Designing a minibinder for an archaeal YbhB/YbcL family protein

The starting design is a 94-residue helical minibinder that lays its first two helices across the loops of its target, an archaeal Raf kinase inhibitor-like protein of the YbhB/YbcL family. All structures and changes in binding described here come from computer predictions, not measurements.

Target sequence: MKLEAPDLADKSGFMKKEYTVDGADVSPELTWSDVPAGTKSFALWVHDPDAPDPKKPLRDWKHWIIVNIPATARKIPKGGTIGEEIPNDGGGKEYGGPSPPIGVHRYFFKLYALNVDKLAGVTKDTFMKKVEPYKIAEAEIMAKYGRK

Starting binder sequence: SEDEELFEKLYEVLIDKMRRLIEALRTVSPSVPTDLRYLSRLTNEIAVIFKDMKKFIEKRPEFERLLELLERVKRGEDYKKVASELREVLKKLE

In silico complex, binder last:
Amino acid sequence: MKLEAPDLADKSGFMKKEYTVDGADVSPELTWSDVPAGTKSFALWVHDPDAPDPKKPLRDWKHWIIVNIPATARKIPKGGTIGEEIPNDGGGKEYGGPSPPIGVHRYFFKLYALNVDKLAGVTKDTFMKKVEPYKIAEAEIMAKYGRK
Amino acid sequence: SEDEELFEKLYEVLIDKMRRLIEALRTVSPSVPTDLRYLSRLTNEIAVIFKDMKKFIEKRPEFERLLELLERVKRGEDYKKVASELREVLKKLE
């Protein structure tokens, strides 16, 4: 399985300001392909393991969490959503872009293909525990953001 | 130590975020949804920075007051008065 976000980052791998709190703070377009047979749903999360400081990380900040994406889906449009958004670390359910307080952080977009139609009762703290038993593939992209 | 270096960096970030919140409270409109989202995000960021700092600090009246003022922002209460009170807290922390 392959995940792509061709407009997310510049040539140096830094996230464009449009997708961060320093710009429009809009979610990027995501597309995926090579989906395994038996896929019944997808789950996505966007997370930063480098918060608050990559030299001394204290938390894995959850920027966006989506479960129950339809098995037929191959795209999340820019500024849009599919599936079920759940509460994240930004104070709501919607995409919240990078706002790294210290240094340059890594922002991972991870997509999971699942062999179950629907996950129930998922929270930001139980996401991986709920996903892992049904995971049949994963794909990831990473962009950096912050001050050098 | 690494803990002292992290604390000092977080303190500088806290001061910067407090200045940004004070300015936002003077300029945004609580009836505009995007302004409200901006305030919510900024107050949440300050609260998380303080949570990270709390591992390294003794209780201080200034920090207790900060938390109280953040709750007033979340309730949408009197932004101009909250900005003024946040400015007084900021003066004691600078």
């Amino acid at each position: 399985m392959k995940l792509e976000a061709p407009d997310l980052a510049d040539k140096s791998g830094f996230m464009k300001k449009e997708y961060t709190v320093d710009g429009a703070d809009v979610s990027p377009e995501l597309t995926w392909s090579d989906v395994p047979a038996g896929t019944k749903s997808f789950a996505l999360w966007v997370h930063d393991p480098d918060a608050p400081d990559p030299k001394k990380p204290l938390r894995d900040w959850k920027h966006w969490i989506i479960v129950n994406i339809p098995a037929t889906a191959r795209k999340i449009p820019k500024g849009g959503t599919i599936g079920e958004e759940i509460p994240n670390d930004g104070g709501g359910k919607e995409y919240g872009g990078p706002s790294p307080p210290i240094g340059v952080h890594r922002y991972f977009f991870k997509l999971y293909a699942l062999n179950v139609d629907k996950l129930a009762g998922v929270t930001k703290d139980t996401f991986m525990k709920k996903v892992e038993p049904y995971k049949i593939a994963e794909a990831e992209i990473m962009a950096k953001y912050g001050r050098k | 130590s690494e803990d002292e270096e992290l604390f000092e960096k977080l303190y500088e970030v806290l001061i910067d975020k407090m200045r940004r919140l004070i300015e936002a409270l003077r300029t945004v409109s609580p009836s505009v949804p995007t302004d409200l989202r901006y305030l919510s995000r900024l107050t949440n960021e300050i609260a998380v920075i303080f949570k990270d700092m709390k591992k390294f600090i003794e209780k201080r009246p200034e920090f207790e007051r900060l938390l109280e003022l953040l709750e007033r922002v979340k309730r949408g209460e009197d932004y101009k008065k909250v900005a003024s009170e946040l400015r007084e807290v900021l003066k004691k922390l600078e």

On binder helix 1, L6 rests against target K56 and L58, L10 against target P52 and I102, and V13 against target P101. D3 forms a salt bridge with target K56, and K9 with target D53.

On helix 2, R37, R41 and D52 pair with target E94, D25 and R59, respectively. N44 hydrogen-bonds to the backbone of target D89, and E45 to target S99. V48 lies against target R59 and W61, the latter on a strand.

Each variant is made from the current lead, the best design so far, and compared with it. Residues belong to the binder unless marked as the target's.

1. What does L10K, in helix 1, do to the starting design? Predicted affinity falls sharply. The leucine nestles against target P52 and I102, whereas the lysine variant cannot be placed on the target with confidence. The likely reason is that a charged group loses favorable contact with water on this nonpolar patch and finds no partner in return.

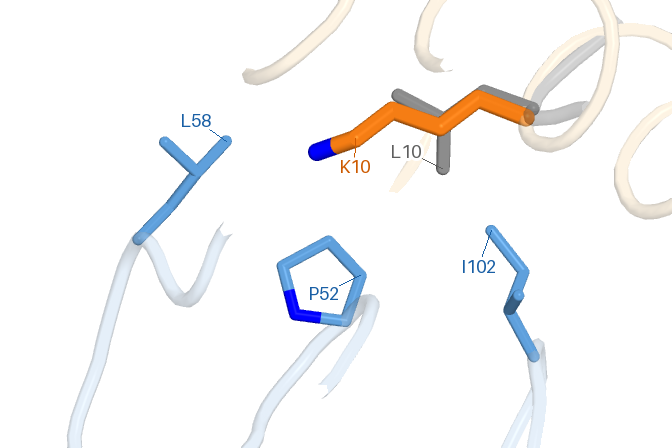
L10K is overlaid on the earlier design's pose near target P52, L58 and I102, with the old side chain gray, the new one orange and target residues blue. These views use one predicted model apiece and draw its polar contacts as dashes; a bond that most other predictions lack is treated as absent in the text.

2. How does M53N, in helix 2, fare? Predicted affinity is essentially unchanged. Neither methionine nor asparagine keeps contact with the target, which probably explains the tolerance. K9 moves away from the like-charged target K55, but the starting design remains the current lead.

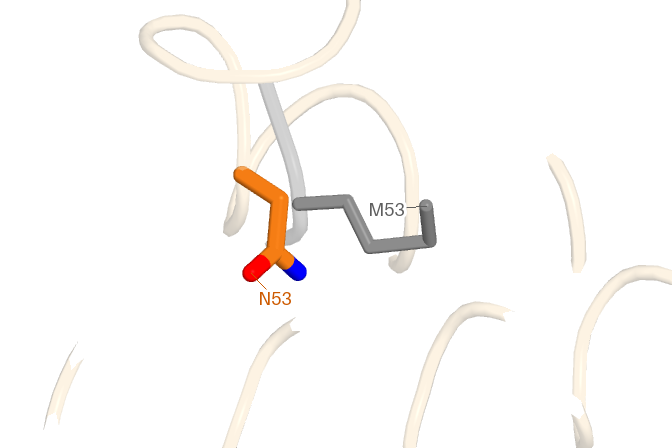
M53N is shown with no target residue near enough to draw.

3. What happens with L6Y, in helix 1? This mutation is expected to reduce affinity. Tyrosine keeps the leucine's contacts with target K56 and L58, reaches target D53 and hydrogen-bonds to the backbone of target K56. Elsewhere, V13 gains target I102 as L10 loses it, and K17 replaces E45 as the partner of target S99. The bulky ring may shift the binder enough to outweigh its new contacts.

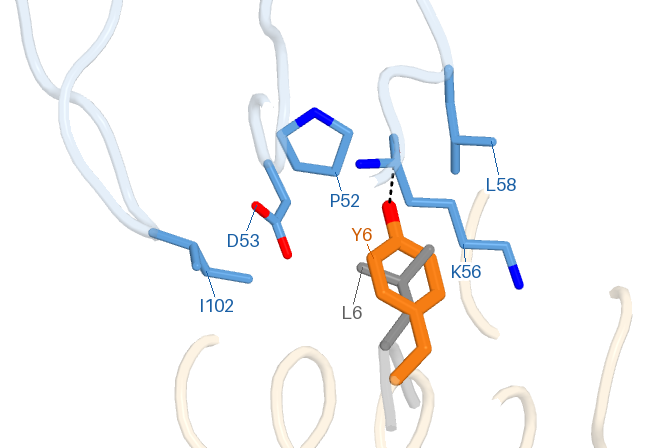
L6Y appears with target P52, D53, K56, L58 and I102.

4. What follows from changing two neighbors in helix 1, K9S+L10R? The variant underperforms in silico by a wide margin, and no reliable bound arrangement emerges. The mutations remove the lysine that pairs with target D53 and put a charge where leucine meets target P52 and I102. Their effects cannot be separated, though the resemblance to L10K suggests that position 10 accepts positive charge poorly.

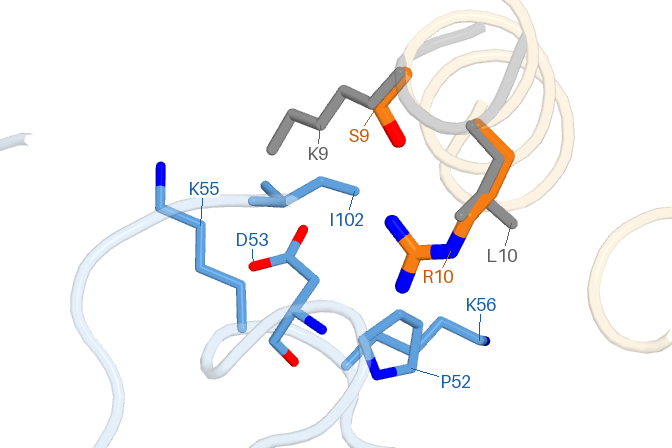
K9S+L10R is overlaid on the earlier design's pose beside target P52, D53, K55, K56 and I102.

5. How does E2F+R37V, with a mutation in each contacting helix, compare? Predicted affinity decreases. E2 only grazes target K56, and phenylalanine finds no lasting partner. Valine, short and uncharged, gives up the salt bridge from R37 to target E94. That loss is a plausible cause, but neither mutation is tested alone.

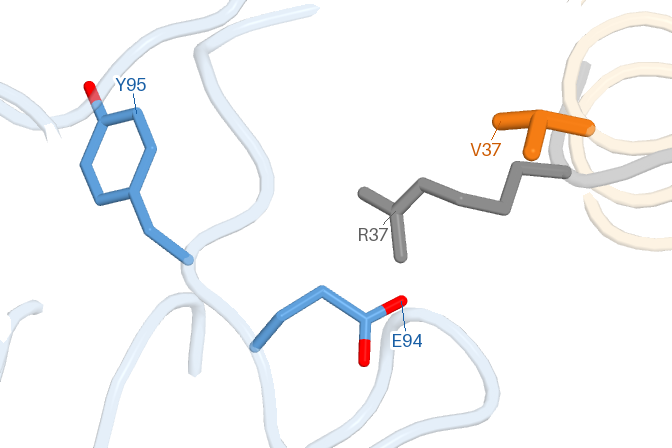
R37V is drawn with target E94 and Y95.

6. What is the effect of K9S+R41M? The pair is expected to hurt binding. Serine still touches target I102 and methionine still touches target V21, but the salt bridges to target D53 and D25 are gone. Retaining the packing and removing the repulsion from target K55 apparently do not compensate, although the cost of each mutation is unknown.

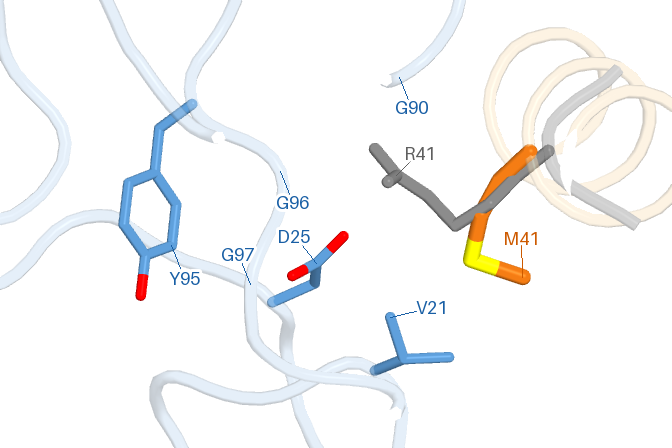
R41M is shown among target V21, D25, G90, Y95, G96 and G97.

7. What does S40I, in helix 2, do? Predicted affinity holds about level. Serine has no regular partner, while the larger isoleucine just brushes target G91. N44 meanwhile loses its hydrogen bond to the backbone of target D89, so a small gain and loss may cancel. The mutation is not carried forward here.

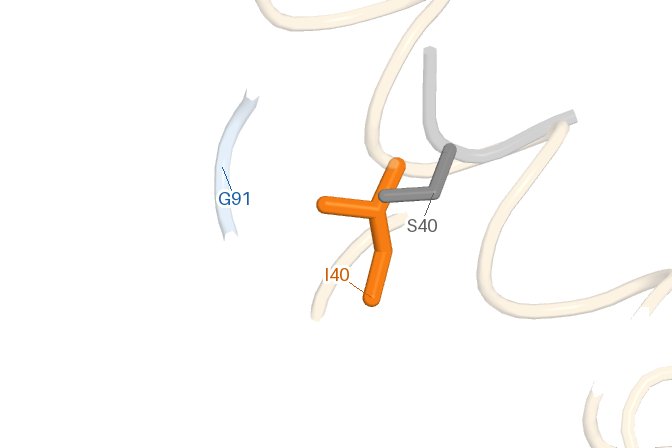
S40I is drawn beside target G91.

8. How does helix 1 respond to L6F+K9I? Predicted affinity falls. Phenylalanine adds target P52 to the leucine's contacts, and isoleucine stays against target I102 but cannot pair with target D53. E45 trades its hydrogen bond to target S99 for packing against target W61, and L10 loses target I102. L6Y also costs L10 that contact and breaks the same hydrogen bond, hinting that rings at position 6 unsettle the fit, though K9I may contribute.

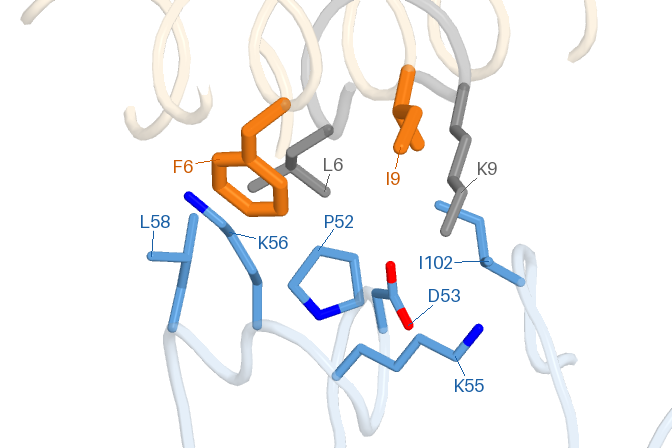
L6F+K9I appears with target P52, D53, K55, K56, L58 and I102.

9. What about R37K, in helix 2? It performs on a par with the current lead in silico and is not kept. Arginine pairs with target E94, whereas lysine pairs with target D25. Together with the valine variant, this suggests that a positive charge is useful here and that either acidic partner can serve.

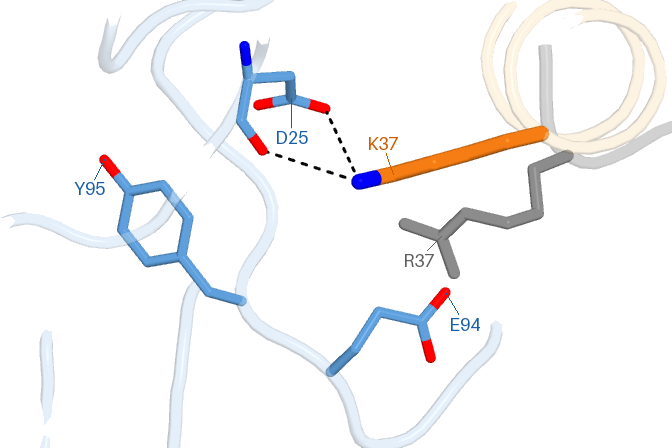
R37K is shown with target D25, E94 and Y95.

10. What comes of L66A, in helix 3? Predicted affinity rises, and this variant becomes the current lead. Neither leucine nor alanine has a steady contact with the target, although R37 gains a hydrogen bond to the backbone of target Y95. The smaller side chain might alter how the helices settle together, but the contacts offer no clear explanation.

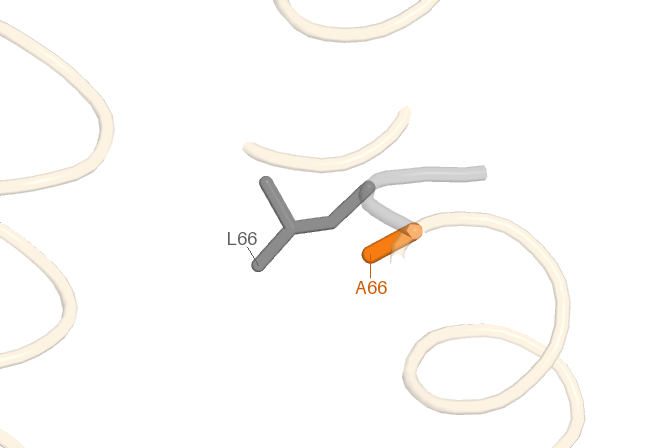
L66A is shown with no target residue within drawing range.

11. With L66A in place, how does D3N+K51A fare? No real change in affinity is predicted. Asparagine replaces the salt bridge to target K56 with a hydrogen bond, so a neutral polar group seems adequate. K51, near target R59 in the starting design, has no persistent contact in the current lead, and neither does alanine. The pair is not retained.

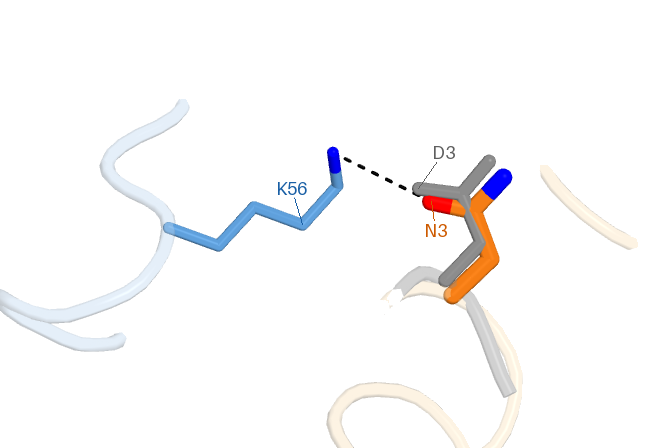
D3N is drawn with target K56.

12. What does a charge reversal in helix 3, E64R, bring? Predicted affinity stays much the same, and so the current lead stands. Neither side chain engages the target. R37 loses a salt bridge to target D25 and its hydrogen bond to target Y95 without evident cost, which casts doubt on that hydrogen bond as the source of the L66A gain.

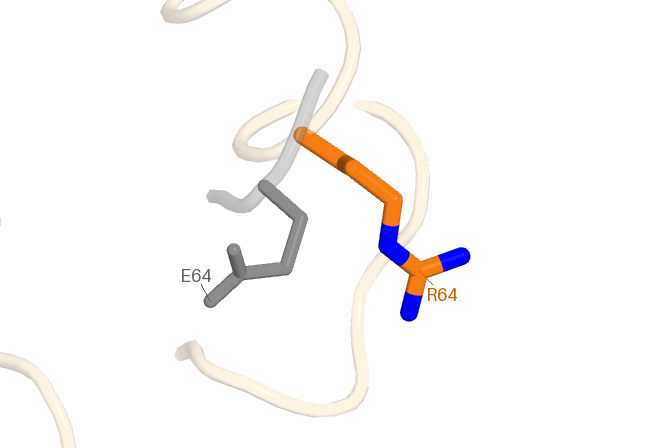
E64R appears with no target residue close enough to include.

13. How does P33E, in helix 2, compare? It is expected neither to help nor to hurt appreciably, and it is not adopted. Glutamate allows more backbone freedom than proline and adds a charge, but neither residue stays in touch with the target, probably leaving the interface indifferent.

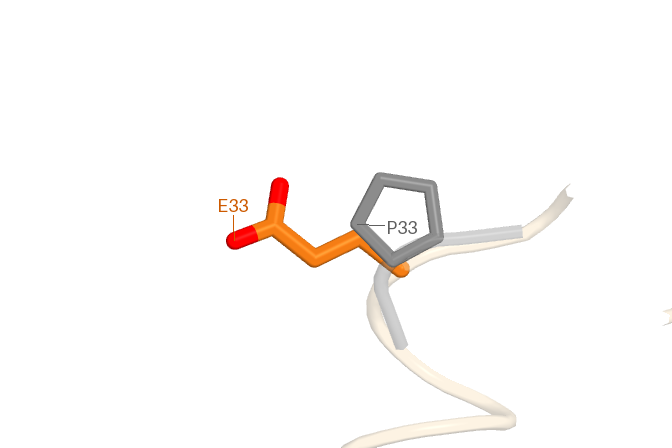
P33E is drawn without target residues, as none lies close enough.

14. What happens when helix 2 receives S40I+V48A? The combination is expected to enhance affinity and becomes the current lead. Isoleucine now packs against target G91, whose lack of a side chain leaves its backbone accessible. Alanine keeps the valine's contacts with target R59 and W61. E45 gains packing against target W61, and D52 against target P52 and R59, while R37 loses its hydrogen bond to target Y95.

A smaller residue at 48 may let the helix sit closer. S40I alone is neutral in the starting design, but V48A is never tested alone, so the two may act together.

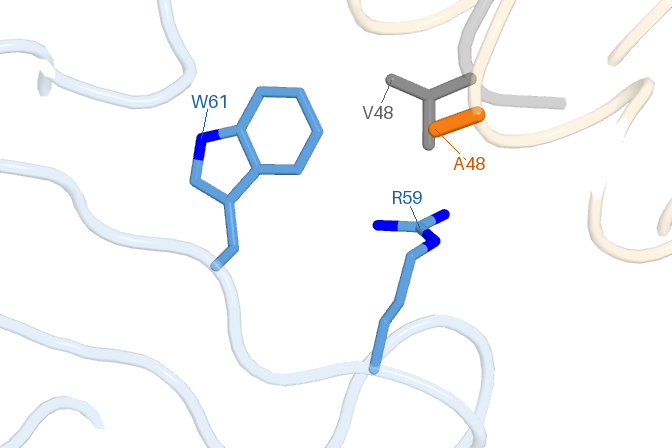
V48A is shown against target R59 and W61.

15. What does R37K+A48L do to this design? The variant underperforms in silico and is set aside. Lysine again switches the salt bridge from target E94 to target D25, and leucine still meets target R59 and W61. However, E45 loses target W61, N44 loses target D89 and L6 loses target D53, while binder K55 approaches the like-charged target R59. Since R37K is neutral in the starting design, the likelier cause is leucine's bulk propping the helix away.

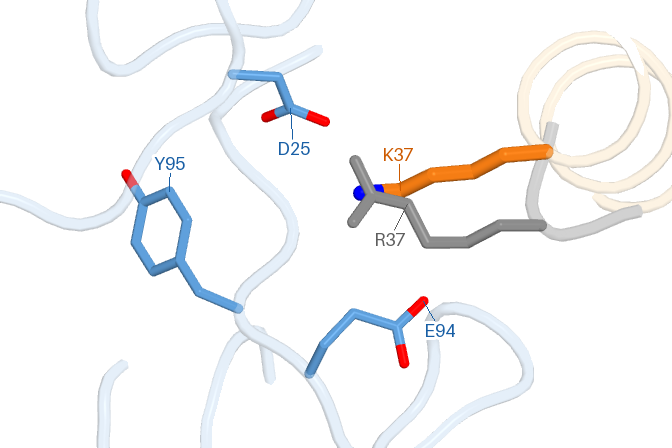
R37K is drawn near target D25, E94 and Y95.

The best design overall is variant 14, carrying S40I+V48A+L66A. It far outperforms the starting design in silico, and its interface is predicted with confidence.

Final binder sequence: SEDEELFEKLYEVLIDKMRRLIEALRTVSPSVPTDLRYLIRLTNEIAAIFKDMKKFIEKRPEFERALELLERVKRGEDYKKVASELREVLKKLE

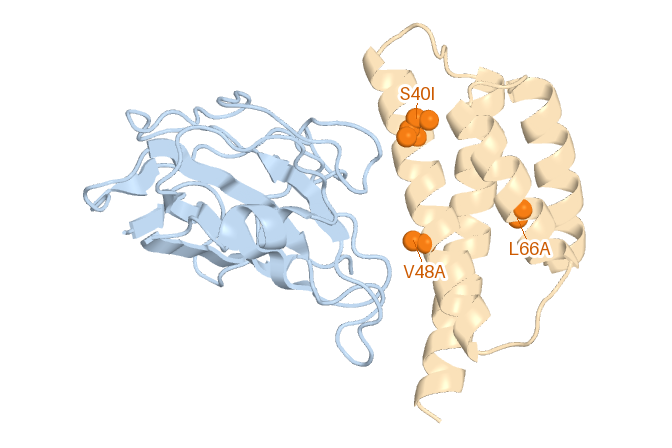
The whole final complex shows the target in pale blue, the binder in pale orange and the side chains that differ from the start as orange spheres.

For this target, the predictions favor leucine at binder position 10, against target P52 and I102, and leucine over an aromatic ring at 6, beside target K56. On helix 2 they favor alanine at 48, facing target R59 and W61, together with isoleucine at 40, over target G91. Alanine at 66 is also preferred, for reasons the interface does not reveal.

Around this packing, the favored designs keep complementary charges: arginine or lysine at 37 for target E94 or D25, R41 for target D25, and D52 for target R59. N44 and E45 supply hydrogen bonds, and aspartate or asparagine at 3 suits target K56. Every variant that replaces K9 is predicted to bind less well, but each carries another mutation, and the final design lacks the K9 salt bridge to target D53, so its role is uncertain.

The predictions argue most strongly against positive charge at 10. They also caution against rings at 6, bulk at 48, and removing the basic side chains that face the target's acidic loop residues.